A leucine at the start of a helix offers both its hydrophobic side chain and its backbone to a binder at this site on the target, a MazF family transcriptional regulator. The starting design is a 92-residue minibinder. All structures and binding effects described here are computed, and none is measured.

Target sequence: MPFVRGQVYFCDLGYGEKPWLVVSNNARNRALGSALVARITTSRKPPLESIVQLQHDDVLAGSVLCDDIETIYADDDLRRAGALTLDTMVKVDRALKVAFRVN

Starting binder, the first baseline: MEIIRLKIERDEDRDENIYKLKVYDEDKDEYLPADAYLVSAGDNDYEVYDAKTGKLAPYIFFYDPENKKSVLIDLATDEEYVVERDDDVELN

Structure prediction before any mutation:
């Protein structure tokens, strides 16, 4: 099953089962059989531009930590948890640029 | 491989990487709004979002360099479509 940017997975990457947002593009995900994911958390965080608050119409509550990046693989023990909305992903796009200081 | 006829349009109210999508309706002989956005993700690959709900739709749109065609994959059915475009929009 291909990873699609915007999908949310629960996976234990050594921190207990946590939700992770796919932020890598679909072509890269297909070619490499893996995805780069950003952590979703309910912990309070300072108001950084690299942290995106989830909206009421998103599949989960909390925020996306766009600088907290891991890799997941197709053979990991993953549980799909839906996807974020377009409006939220537009904010994630901008937050990723801030987190990595790119235009 | 099946064929789907699409028209892609810019949306002035959205970021430059977000496009409206129309699908040809054979009964009406015209392109109708699919209520979908096509969103560029780089590498000639695009996500599809439902325009009414803002939710990710179970499709991938991409350019296939081997066949020199755009392809739409329905992830719910595993069906693949060759996309025939009736537009001159340059996708980024």
């Amino acid at each position: 099953m291909p990873f699609v940017r915007g999908q949310v997975y629960f996976c234990d990457l050594g921190y207990g089962e946590k939700p992770w947002l796919v932020v890598s593009n679909n072509a890269r995900n297909r070619a490499l059989g893996s995805a780069l994911v950003a952590r979703i958390t309910t912990s309070r965080k300072p108001p950084l531009e690299s942290i995106v608050q989830l909206q009421h119409d998103d599949v989960l509550a909390g925020s996306v930590l766009c600088d907290d990046i891991e890799t997941i693989y197709a053979d990991d023990d993953l549980r799909r948890a839906g996807a974020l909305t377009l409006d939220t992903m537009v904010k994630v796009d901008r937050a990723l640029k801030v987190a990595f200081r790119v235009n | 491989m099946e064929i789907i006829r699409l028209k892609i349009e810019r949306d002035e109210d959205r970021d430059e990487n977000i496009y409206k999508l129309k699908v040809y309706d054979e009964d009406k002989d015209e392109y109708l709004p699919a209520d979908a956005y096509l969103v560029s993700a780089g590498d000639n690959d695009y996500e599809v979002y439902d325009a009414k709900t803002g939710k990710l739709a179970p499709y991938i749109f991409f350019y296939d360099p081997e066949n020199k065609k755009s392809v739409l994959i329905d992830l719910a059915t595993d069906e693949e479509y060759v996309v025939e475009r009736d537009d001159d929009v340059e996708l980024n």

Grafting Ala41→Arg + Tyr49→Phe onto the baseline greatly loosens its predicted grip. In the binder's strands, Ala41 rests against target Asn25 and Tyr49 against target Leu86. The variant adds a long cation and removes a hydroxyl, but it cannot be placed reliably on the target, and the two effects are not separated.

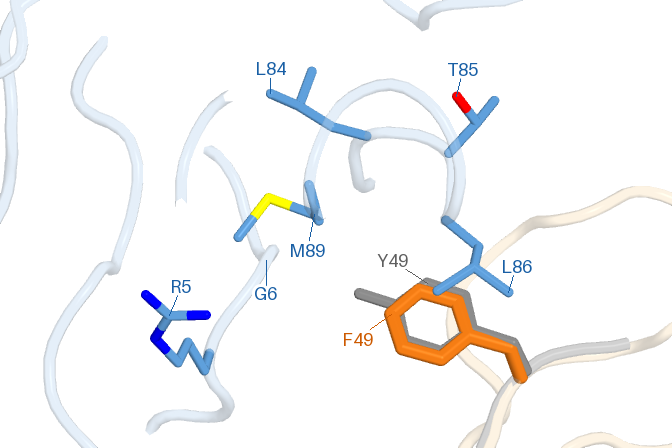
Tyr49→Phe, with the old side chain gray, the new one orange, and target residues including Leu86 and Met89 blue. Throughout, dashed lines are the polar contacts of just the one model drawn; the text counts only contacts that most of the models share.

Ala41→Lys alone is predicted to be strongly unfavorable for binding. Again no dependable binding mode emerges. A long, positive side chain may fit poorly where alanine meets target Asn25, close to the positive target Arg5.

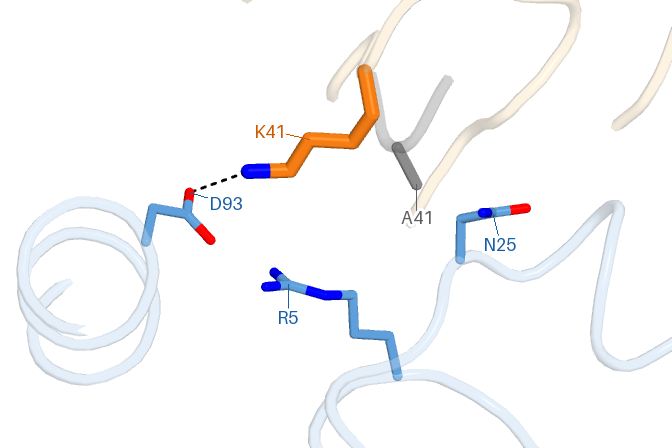
Ala41→Lys with target Arg5, Asn25 and Asp93.

Asn17→Gly seems to help modelled binding and becomes the baseline. This binder loop gives up a glancing contact with target Asp93. Elsewhere, binder Val39 meets target Leu86, and binder Ala41 gains packing and a backbone hydrogen bond with target Asn26. Binder Asp45, Leu56 and Leu75 each lose an interaction, so glycine's flexibility may let the binder reseat itself.

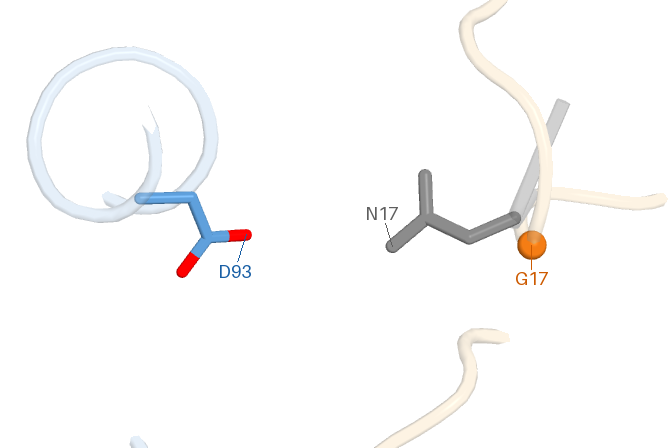
Asn17→Gly with target Asp93.

Compared with the baseline, the Ile18→Val variant shows a large loss of predicted affinity. The strand isoleucine only brushes target Leu86 and Val90, yet shortening it leaves the binder's placement uncertain. Such light contacts do not explain the size of the loss.

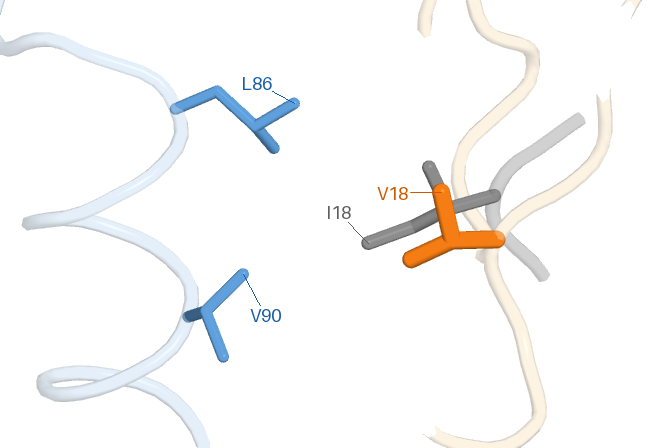
Ile18→Val with target Leu86 and Val90.

The computed binding change for Gly54→Asn is a large decrease. The loop glycine forms a backbone-to-backbone hydrogen bond with target Leu86, while the variant has no trustworthy bound arrangement. The loop may need a conformation or a close approach that a side chain hinders.

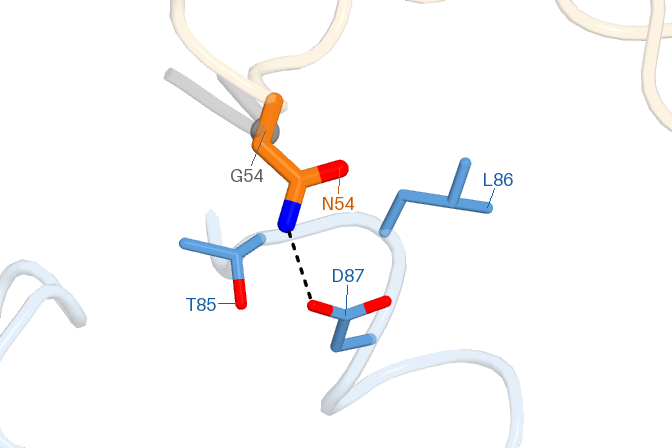
Gly54→Asn with target Thr85, Leu86 and Asp87.

Introducing Glu47→Asn improves the baseline's predicted grip, and the substitution is kept. The strand glutamate lies against target Val4 and Arg5 and hydrogen-bonds to the target's Arg5 backbone and Asn26. Asparagine sheds the packing but retains the bonds, suggesting that a shorter, neutral amide makes them at lower cost.

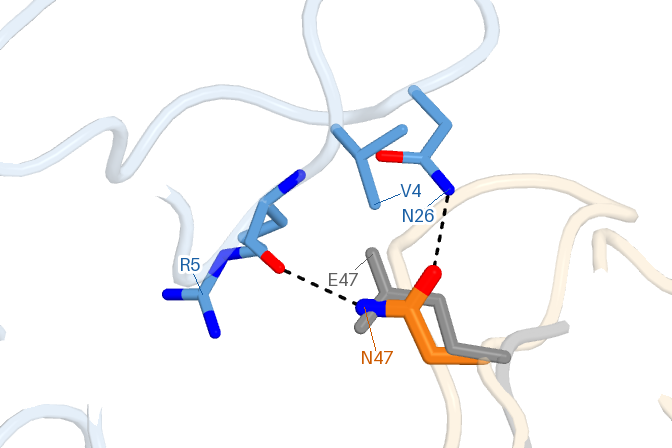
Glu47→Asn with target Val4, Arg5 and Asn26.

Arg14→Lys is about neutral for predicted binding and is not kept. The binder loop loses its salt bridge to target Asp87 despite retaining its charge, while binder Leu75 picks up target Met1. The bridge may be worth little, or the new contact may offset its loss.

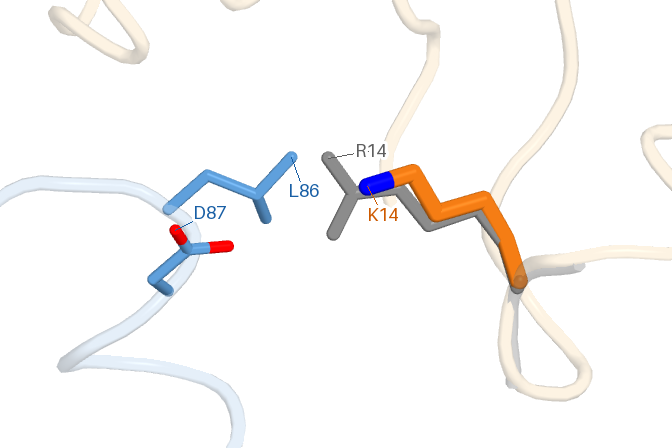
Arg14→Lys with target Leu86 and Asp87.

Asp15→Asn seems binding-neutral in the model, so the baseline stands. The loop aspartate only grazes target Val90, and the amide finds no lasting partner. The salt bridge from binder Arg14 to target Asp87 also disappears, again suggesting that it is dispensable.

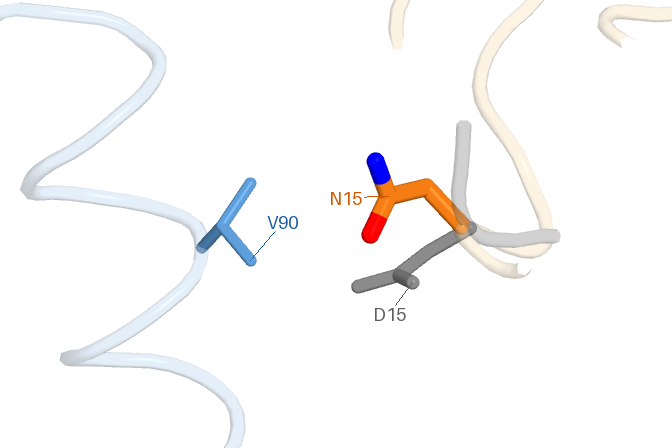
Asp15→Asn with target Val90.

Against the baseline, the Asp15→Gly variant shows essentially unchanged predicted affinity and is set aside. Removing the side chain costs only the faint contact with target Val90, which fits a position that contributes little.

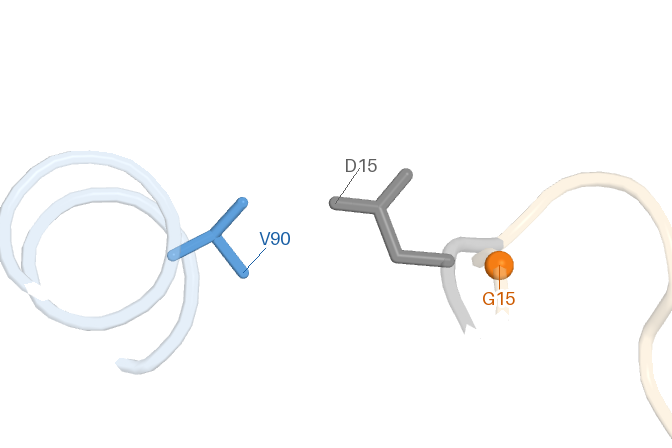
Asp15→Gly with target Val90.

The expected binding change for Asp15→Pro + Asp43→Glu is negligible, and neither is carried forward. Proline skims target Val90 as aspartate does. In another binder loop, the longer Glu43 loses aspartate's packing against target Ala27. Binder Ala41 also loses packing with target Asn26, while binder Leu75 reaches target Met1, so small effects may cancel.

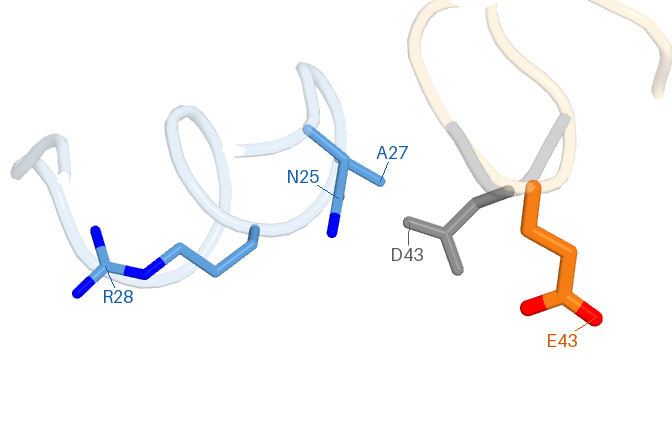
Asp43→Glu with target Asn25, Ala27 and Arg28.

Putting Ile18→Ser into the baseline loosens its predicted grip. The small, polar serine loses the light contacts with target Leu86 and Val90. Isoleucine may support the binder's own fold, although the contacts do not explain why valine fares worse than serine.

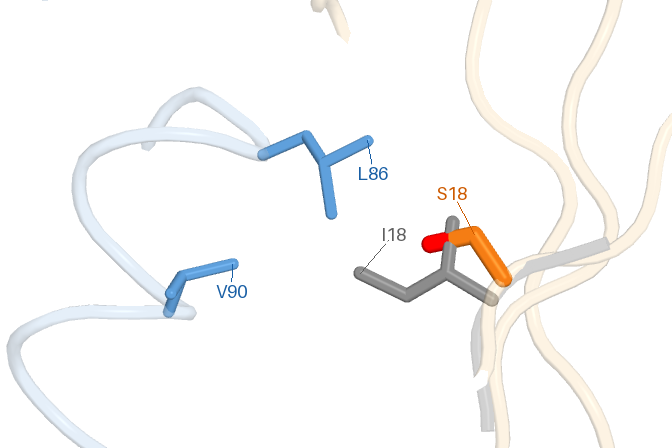
Ile18→Ser with target Leu86 and Val90.

Tyr37→Ser + Ala41→Asn is favorable for predicted binding, and both join the baseline. The two share a binder strand. Ser37 keeps only a trace of tyrosine's contact with target Leu86. Asn41 trades alanine's contacts with target Asn26 for packing against target Arg5 and Asn25, plus a hydrogen bond from its backbone to Asn25. Binder Asp45 gains packing with target Asn25 and hydrogen bonds to target Asn26, but loses its salt bridge to target Arg30. This reorganized polar network plausibly accounts for the gain.

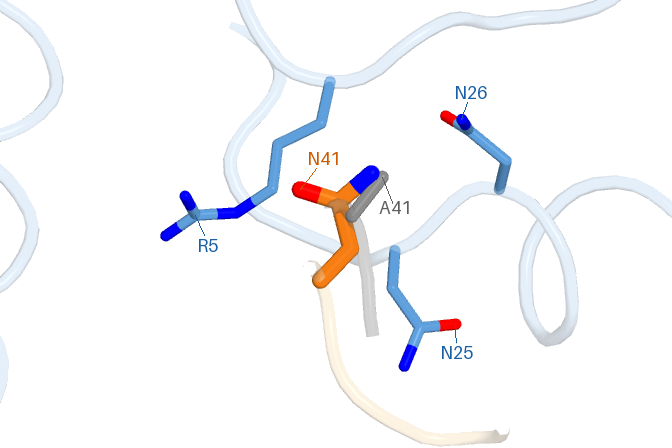
Ala41→Asn with target Arg5, Asn25 and Asn26.

The reversion Asn41→Ala seems to hurt modelled binding. Alanine returns to target Asn26 and binder Asp45 recovers target Arg30, but hydrogen bonds from binder Asp43 to target Asn25 and from Asp45 to the Asn26 backbone are lost. With Ser37 held constant, this isolates a benefit from Asn41. The serine's own effect remains unknown.

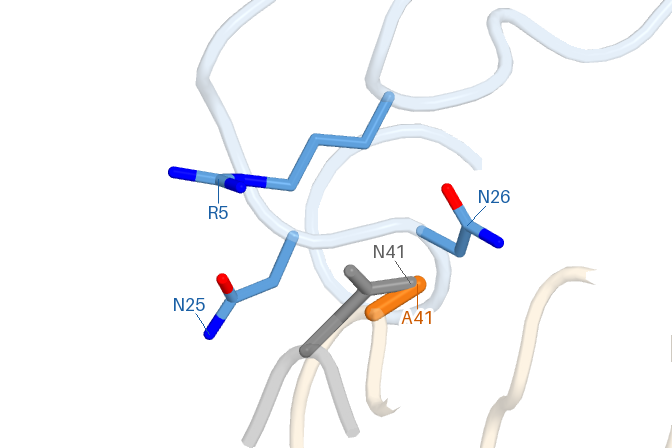
Asn41→Ala with target Arg5, Asn25 and Asn26.

Relative to the baseline, the Asp45→Ile variant loses predicted affinity. The strand aspartate hydrogen-bonds to the backbone of target Asn26 and Ala27 at the start of a helix, where free amide groups typically welcome a carboxylate. Isoleucine still packs there but can hydrogen-bond only through its own backbone. Binder Asp43 takes over the target backbone bonds, while both it and binder Asn41 lose their bonds to target Asn25, apparently a poor exchange.

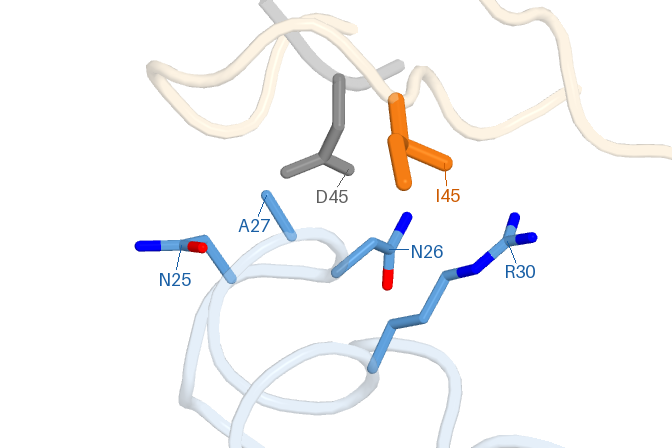
Asp45→Ile with target Asn25, Asn26, Ala27 and Arg30.

The computed binding change for Leu56→Met is close to none, so leucine stays. From its binder loop, methionine keeps the contact with target Ala83 and extends to target Val4 and Gly6, while binder Leu75 leaves target Pro2. The wider reach brings no evident net benefit.

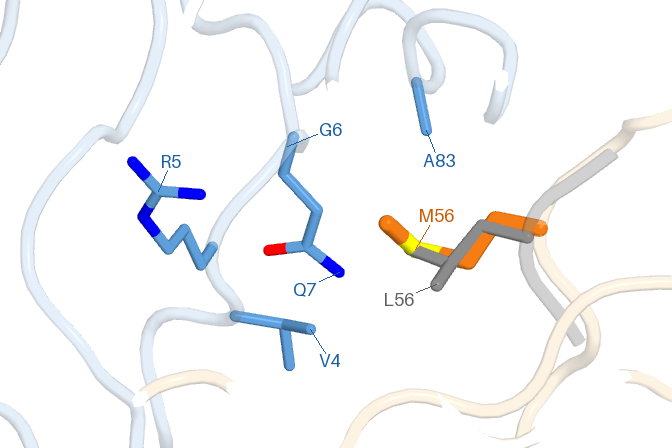
Leu56→Met with target residues including Val4, Gly6 and Ala83.

Adding Asn47→Glu + Glu79→Arg to the baseline sharply loosens its predicted grip. Glu47 lies against target Arg5 without asparagine's hydrogen bonds, and binder strand position 79 has no stable target contact with either side chain. Binder Val39 also leaves target Leu86, and binder Asp45 and Phe62 each lose an interaction with target Ala27. The earlier preference for Asn47 makes that position the likelier cause, but the charge reversal at 79 may contribute.

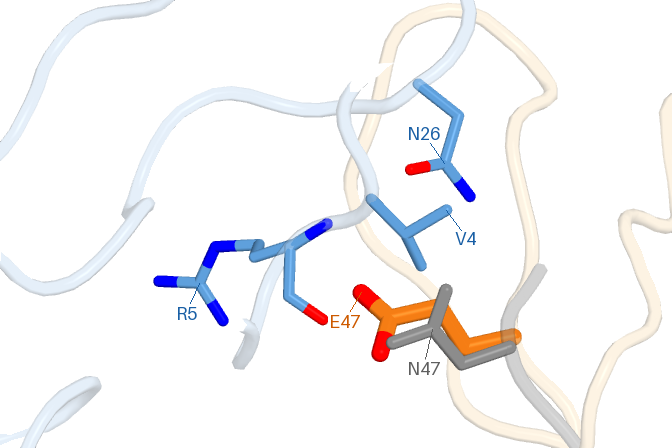
Asn47→Glu with target Val4, Arg5 and Asn26.

The best design overall carries Asn17→Gly + Tyr37→Ser + Ala41→Asn + Glu47→Asn. It is predicted to bind far better than the starting binder, and its interface is modelled with confidence.

Final sequence: MEIIRLKIERDEDRDEGIYKLKVYDEDKDEYLPADASLVSNGDNDYNVYDAKTGKLAPYIFFYDPENKKSVLIDLATDEEYVVERDDDVELN

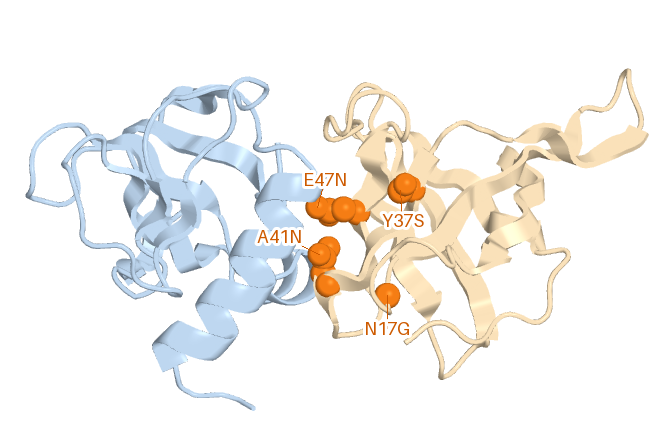
The final complex, with the target pale blue, the binder pale orange, and side chains that differ from the start as orange spheres.

The predictions favor short, polar binder side chains around the target's Arg5, Asn25, Asn26 and Ala27: asparagine at 41 and 47, and aspartate at 45 facing the start of the helix, supported by Asp43. Around target Leu86, the modelled interface uses hydrophobic packing from binder Val39 and Tyr49 and a backbone hydrogen bond from Gly54. Binder Leu56, Ile60, Phe62 and Leu75 supply further nonpolar contacts, though only Leu56 is varied. Glycine at binder position 17 and isoleucine at 18 are preferred despite little direct contact. The final model has salt bridges from binder Arg14 and Asp15 to target Asp87 and Arg94, but both binder positions tolerate substitution in an earlier baseline.

In the binder, the predictions disfavor long cations at 41, valine or serine at 18, isoleucine at 45, glutamate at 47, and asparagine in place of Gly54.